The target is a LysR family transcriptional regulator from Eubacteriales.

Target sequence: MDINLELYKVFYYVATTLSFSEASRELFISQSAVSQSIKTLEKKLNHTLFIRSTKKVLLTPEGELLLQHVKPAIQMLDEGESLLSGDNMLKGQLRIGASDTICRYYLIHYLQKFHQEFPDVRIKVTNSTSIGCAELLEKGQVDLIVCNSPNSRLGNHMNVKVLRDFRDIFCRKSRLFFSRRDTM

Starting minibinder sequence: NYIAAYSPHPPPSPSTLRKIEAMARLMEEEDPEEPTEEDYEKILKDMLAEAKEYPNGVSIVLVYLKRN

Co-folded model of the target and the binder:
């Protein structure tokens, strides 16, 4: 199969909602990315799959034929994934590593919001230093960490997403960096 | 074994990854409450104590294992 399965996934969401904007929300990507994925799929298949008007989106006959096969295929993959995981978004746990300081003054707000949205997911927080948290993640004892960066234990096998950048603070809080010169 | 090619532990399951991504979304959609000046100093002191030399500054990051 020469066509990327992600394109068929995007097709599935547009076809079942008949809305590019709704599909973009369900896929957590931009509407322009959805539109581009559909254009790429149509080009690779050499068929138009949707008819767009100012009021609605419809499947072409070719789009309907494709959906008859894509819909059960996606459902089978979802079913297999569910059977293997044993977890879903409504249940299970999320194990988090963070320092006491980060947990108390940064993370707690988001933990409360997550619990409100997913009340049946247990949140377990393990406190350690940023280095210690990276070790817990490497050992599979937590699912994610929130820590300080730079952190020498963060490797290229990890996704690292910047949440807060304190670069501008160096300019405003120069006394916090005064000790660098004293130790030189 | 390829040490550089393999994580020593399995990547997150799809269900766990969806939970991680949901948490990340919440953190992106809302700015944190500004801490008090006193709490802010504690946060910075902890970050600097764990950091060695950082000419570009320090950050708080979200980290999880890549999927294969």
């Amino acid at each position: 199969m020469d066509i990327n399965l992600e394109l068929y996934k995007v097709f599935y969401y547009v076809a079942t909602t008949l809305s590019f904007s709704e599909a973009s929300r369900e896929l957590f990507i931009s509407q322009s990315a959805v539109s581009q994925s559909i254009k790429t799929l149509e080009k690779k298949l050499n068929h138009t799959l949707f008819i767009r008007s100012t009021k609605k989106v419809l499947l072409t006959p070719e789009g309907e034929l494709l959906l008859q096969h894509v819909k059960p295929a996606i459902q089978m993959l979802d079913e297999g994934e569910s059977l293997l995981s044993g977890d879903n978004m409504l249940k299970g746990q999320l194990r988090i590593g963070a320092s006491d300081t980060i947990c108390r003054y940064y993370l707690i707000h988001y933990l409360q919001k997550f619990h409100q949205e997913f009340p049946d997911v247990r949140i377990k927080v393990t406190n350690s230093t940023s280095i210690g948290c990276a070790e817990l993640l490497e050992k599979g004892q937590v699912d994610l960490i929130v820590c300080n960066s730079p952190n020498s234990r963060l490797g290229n096998h990890m996704n690292v997403k910047v949440l807060r950048d304190f670069r501008d603070i160096f300019c405003r809080k120069s006394r916090l960096f005064f000790s660098r010169r004293d130790t030189m | 074994n390829y040490i550089a090619a393999y994580s020593p532990h399995p990547p997150p399951s799809p269900s766990t990854l969806r939970k991680i991504e949901a948490m990340a979304r919440l953190m992106e959609e809302e700015d944190p409450e500004e801490p008090t000046e006193e709490d802010y100093e504690k946060i910075l002191k902890d970050m600097l104590a764990e950091a060695k030399e950082y000419p570009n500054g320090v950050s708080i990051v979200l980290v999880y294992l890549k999927r294969n």

All structures and binding effects described here were predicted by computation, not measured.

## Variant 1: Met27→Tyr and Lys66→Ser

Met27→Tyr with Lys66→Ser was predicted to render the binder less potent at binding the target. In the binder's first helix, Tyr27 kept methionine's contacts with target Tyr110 and Leu163 and added Tyr106. Near the C-terminus, the shorter Ser66 hydrogen-bonded to target His157 and Asn159 but gave up lysine's bond to Asn156 and its packing against Met158 and Asn159. That loss may have outweighed the gains, though neither mutation was tested alone. The starting design remained the running best.

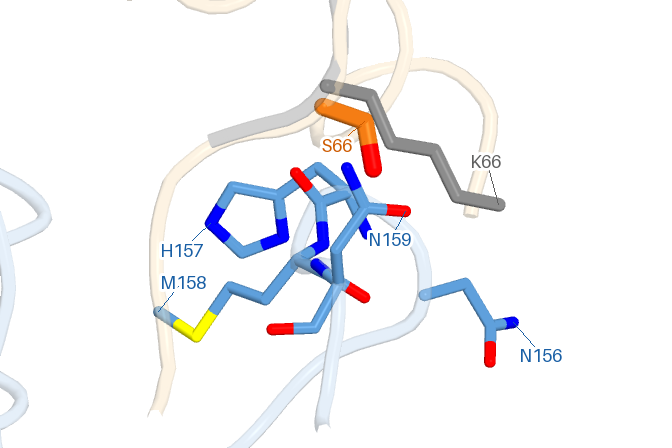
Lys66→Ser near target Asn156, His157, Met158 and Asn159, with the old binder overlaid on the new pose, the old side chain gray, the new one orange and target residues blue. In every panel, a dashed line is a polar contact in that particular model; a bond that most other predictions lack is treated as absent in the text.

## Variant 2: Met47→Tyr and Ile60→Leu

For Met47→Tyr with Ile60→Leu, the computed verdict was stabilizing for binding. On the binder's strand, Leu60 retained isoleucine's backbone hydrogen bonds and its contacts with target Tyr106, Leu163 and Phe166, while also reaching Ile102 and Val146. Leucine branches farther from the backbone, which may suit this hydrophobic pocket. In the second helix, Tyr47 lay against target Pro150, whereas methionine had touched Asn148 and Phe166. Neither mutation could be credited alone, and both were carried forward.

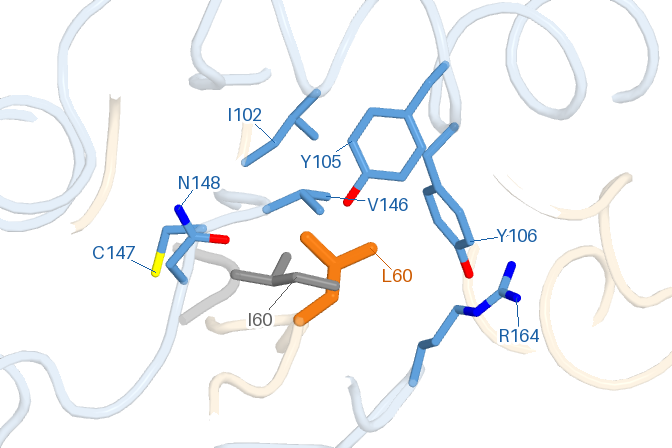
Ile60→Leu among target residues including Ile102, Tyr106 and Val146.

## Variant 3: Tyr2→Phe

Tyr2→Phe drew a predicted call of little difference. In the binder's N-terminal loop, tyrosine had rested against target Leu58, while phenylalanine, lacking the hydroxyl, found no lasting partner. The original contact probably contributed little, and the mutation was not kept.

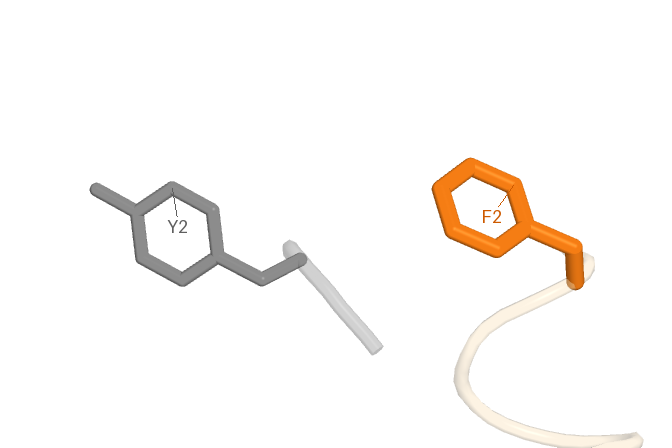
Tyr2→Phe, with the old binder overlaid on the new pose and no target residue close enough to draw.

## Variant 4: Glu28→Asp and Glu37→Asp

Once Glu28→Asp and Glu37→Asp were in place, the binder was predicted to bind about as before. Both mutations shortened a helical side chain while preserving its negative charge. Asp28 stopped packing against target Lys161 but kept the salt bridge. Asp37 touched target Ile169, whereas glutamate had only grazed Arg172 and Leu176. The shorter acids seemed tolerated together, and the running best stood.

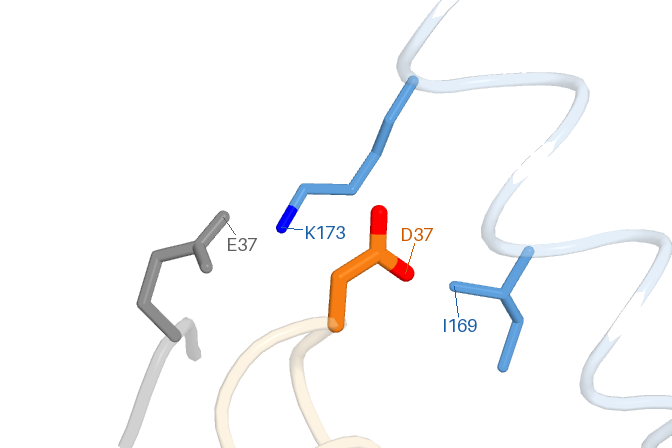
Glu37→Asp near target Ile169 and Lys173, with the old binder overlaid on the new pose.

## Variant 5: Ile43→Arg

For Ile43→Arg, binding was expected to fall sharply. From the binder's second helix, isoleucine had nestled against target Tyr105, Phe166 and Ile169. Arginine retained only Tyr105, adding a hydrogen bond to its backbone. Placing a long, charged side chain on this hydrophobic patch probably cost more than new contacts elsewhere could repay. The running best kept Ile43.

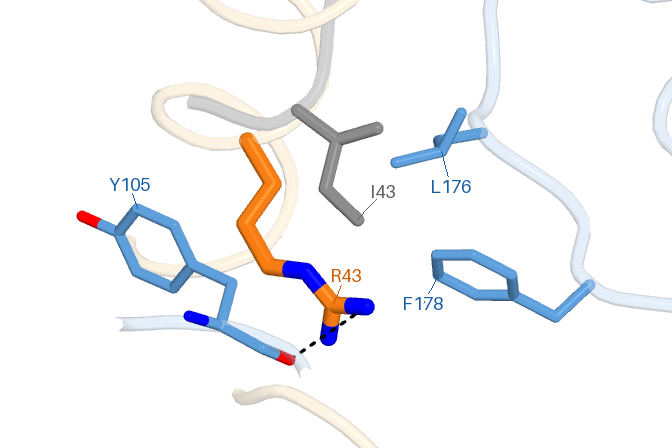
Ile43→Arg near target Tyr105, Leu176 and Phe178, with the old binder overlaid on the new pose.

## Variant 6: Arg18→His

Arg18→His left the binder's predicted binding potency about the same. In the first helix, histidine preserved the contact with target Met89 but lost arginine's salt bridge to Glu79. Salt bridges often yield little net energy because both charges also interact well with water, which may have applied here. Arg18 stayed.

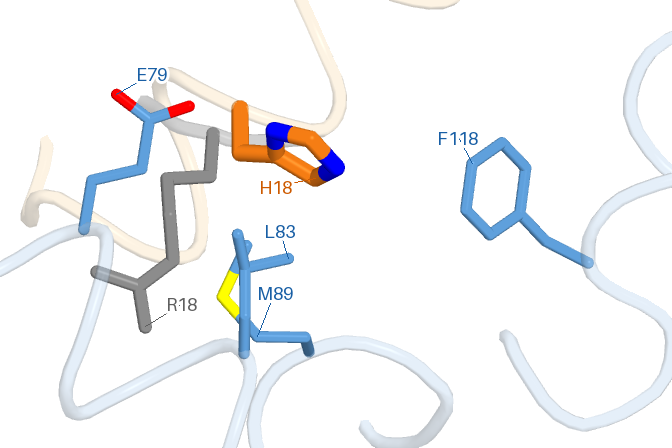
Arg18→His near target Glu79, Leu83, Met89 and Phe118, with the old binder overlaid on the new pose.

## Variant 7: Leu65→Phe

The computed verdict on Leu65→Phe was neutral for binding. At the end of the binder's strand, leucine had contacted target Leu137 and Met158. The larger ring kept both and extended to Glu138 and His157. Leucine may already have covered the useful hydrophobic surface, leaving the extra contacts little to add. The running best was unchanged.

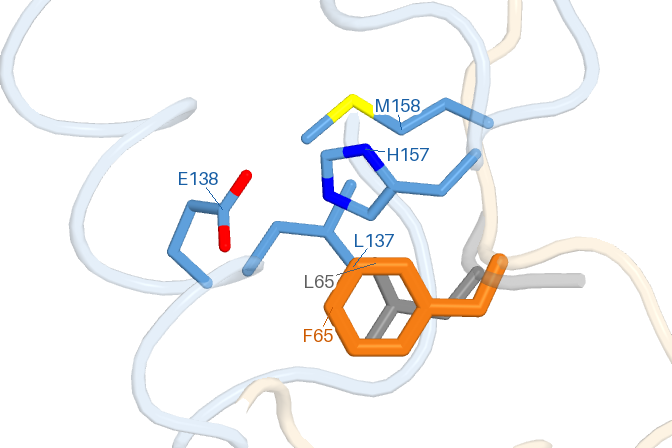
Leu65→Phe beside target Leu137, Glu138, His157 and Met158.

## Variant 8: Pro11→Ile and Glu30→Asp

For Pro11→Ile with Glu30→Asp, the predicted call was no real difference. Both positions lay in binder loops, and neither proline nor isoleucine at 11 engaged the target consistently. Asp30 reproduced glutamate's hydrogen bonds to target His109 and Tyr110 and its salt bridge to Lys113, against which it also packed. The conserved chemistry was consistent with the outcome, and neither mutation was carried forward.

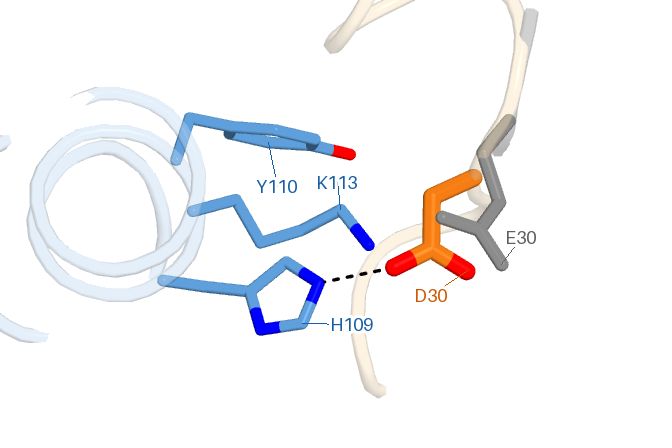
Glu30→Asp beside target His109, Tyr110 and Lys113.

## Variant 9: Leu60→Ala

With Leu60→Ala in place, the binder was predicted to hold the target more loosely. Alanine maintained the strand's backbone hydrogen bonds to target Leu163 and Arg164 and still touched Phe166, but lost the packing against Ile102, Tyr106, Val146 and Leu163. Because the backbone pairing survived, an underfilled pocket was the likely cause: a methyl group cannot occupy the space that leucine does. Leu60 was retained.

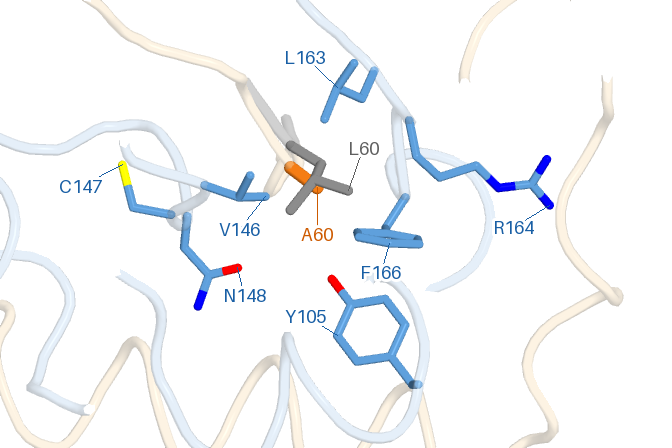
Leu60→Ala among target residues including Val146, Leu163, Arg164 and Phe166.

## Variant 10: Tyr47→Trp and Arg67→Gln

For Tyr47→Trp with Arg67→Gln, binding was expected to fall. In the binder's second helix, tryptophan lost tyrosine's packing against target Pro150 and only brushed Asn148. In the tail, arginine's marginal contact with target Gln75 disappeared with glutamine. A poor fit of the bulky indole was plausible, but the paired change left the cause unresolved. Both mutations were dropped.

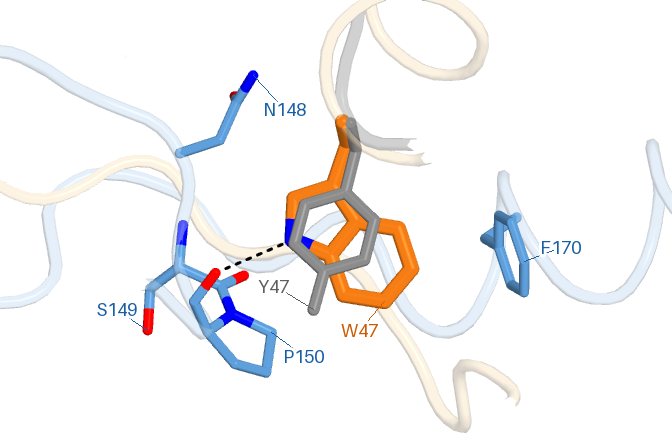
Tyr47→Trp near target Asn148, Ser149, Pro150 and Phe170.

## Variant 11: Glu34→Leu and Leu48→Phe

Glu34→Leu with Leu48→Phe was predicted to render the binder far less potent at binding. In the loop between the binder's helices, Glu34 had formed a salt bridge with target Arg164, while uncharged leucine merely skimmed Arg164 and Tyr105. Position 48, in the second helix, had no stable target contact with either side chain.

The binder also took a different pose. Losing the salt bridge may have released the loop, or the larger Phe48 may have disturbed the binder's own packing, and this variant could not separate the two. The running best stood.

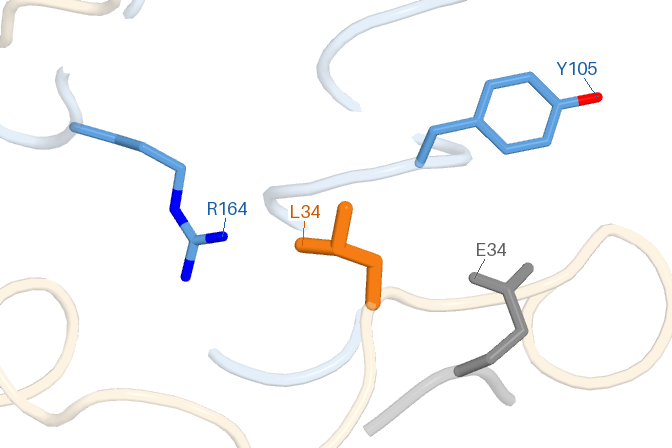
Glu34→Leu near target Tyr105 and Arg164, with the old binder overlaid on the new pose.

## Variant 12: Glu28→Asp

On its own, Glu28→Asp received a computed verdict of neutral for binding. As in variant 4, this first-helix residue lost its packing against target Lys161 but preserved the salt bridge, and this time binder Leu62 also packed against that lysine. The acid's length apparently mattered little, and Glu28 stayed.

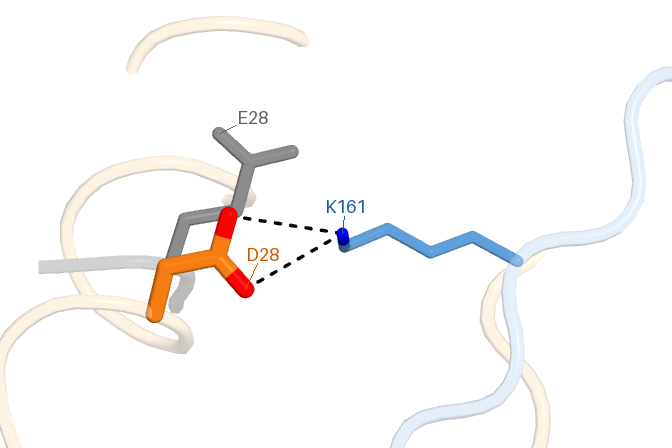
Glu28→Asp beside target Lys161.

## Variant 13: Leu62→Arg

Leu62→Arg drew a predicted call of far worse. In the middle of the binder's strand, leucine had sat against target Leu144 and Leu163 while its backbone paired with Lys161. The variant could not be placed reliably on the target, so arginine's contacts were unknown. Burying a charge among those leucines would probably be costly and could disrupt the strand pairing. The mutation was discarded.

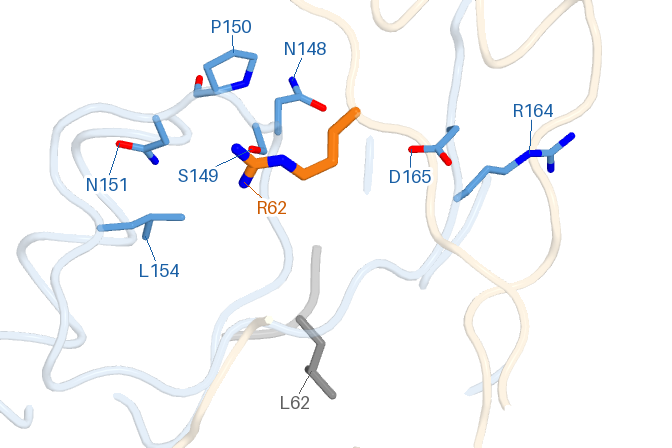
Leu62→Arg, with the variant overlaid on the earlier design's pose and target residues including Asn148, Pro150, Arg164 and Asp165 drawn.

## Variant 14: Glu30→Pro

Once Glu30→Pro was introduced, the binder was predicted to bind more tightly. In the loop after the first helix, proline gave up glutamate's hydrogen bonds to target His109 and Tyr110 and its salt bridge to Lys113, making no persistent contact itself. However, binder Asp31 engaged His109 and Lys113 in this design, and binder Tyr40 and Glu41 gained packing against target Phe170.

The contacts at position 30 did not explain the gain. Proline restricts the backbone and may have favored a loop shape that positioned other residues better. This variant became the running best.

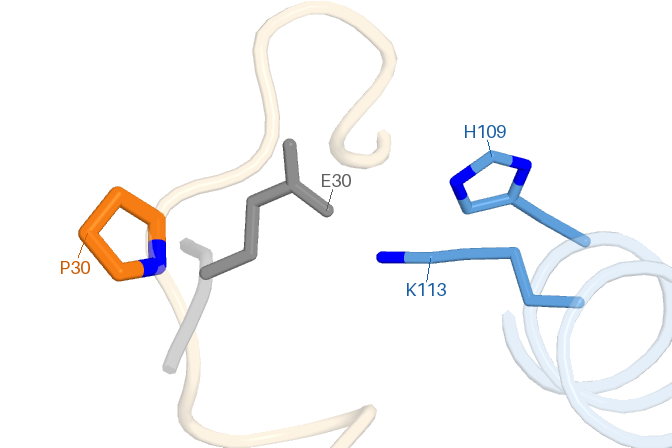
Glu30→Pro near target His109 and Lys113.

## Variant 15: Ser15→Arg

For Ser15→Arg, binding was expected to hold. Early in the binder's first helix, serine had lightly touched target Asn88 and Met89, whereas the longer arginine reached Asp78 without forming a salt bridge. Binder Lys19 exchanged some partners, and binder His9 lost its hydrogen bond to target Lys139. Gains and losses may have cancelled, and the mutation was not kept.

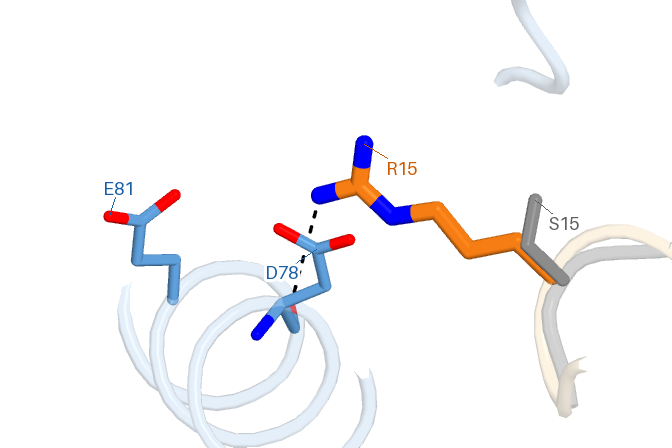
Ser15→Arg near target Asp78 and Glu81, with the old binder overlaid on the new pose.

## The overall best design

The best design carried Glu30→Pro, Met47→Tyr and Ile60→Leu. It was predicted to bind far better than the starting design, with a confidently modelled interface.

Final sequence: NYIAAYSPHPPPSPSTLRKIEAMARLMEEPDPEEPTEEDYEKILKDYLAEAKEYPNGVSLVLVYLKRN

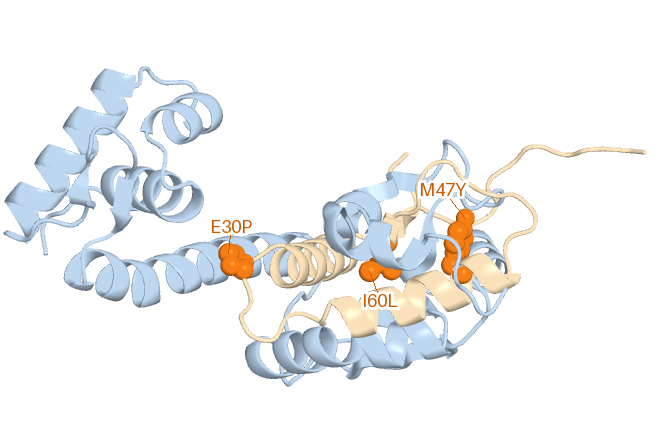
The final complex, with the target pale blue, the binder pale orange and side chains that differ from the start shown as orange spheres.

## What this target wants from a binder

The predictions favored a binder strand, spanning roughly residues 59 to 65, that paired its backbone with the target's strands and presented hydrophobic side chains. Leu60 filled the pocket lined by target Ile102, Tyr106, Val146 and Leu163, and Leu62 covered target Leu144 and Leu163. Binder Val61, Val63 and Tyr64 extended this surface but were never varied, while position 65 accepted leucine or phenylalanine.

In the second helix, the predictions favored hydrophobic Ile43 against target Tyr105 and Phe166. Tyrosine at 47, near target Pro150, belonged to the best design, though its own contribution was never isolated. The first helix laid Met23, Leu26 and Met27 across the surface around target Tyr110 and Phe114. Between the helices, proline was preferred at 30, and an acid at 34 facing target Arg164 seemed worth preserving. Either acid served at 28, opposite target Lys161.

The predictions argued against arginine at binder positions 43 or 62 and against shrinking 60 to alanine. They also disfavored the pairs Tyr27 with Ser66, Trp47 with Gln67, and especially Leu34 with Phe48. Overall, they favored keeping the central hydrophobic sites filled and uncharged, while extra contacts at the edges brought little.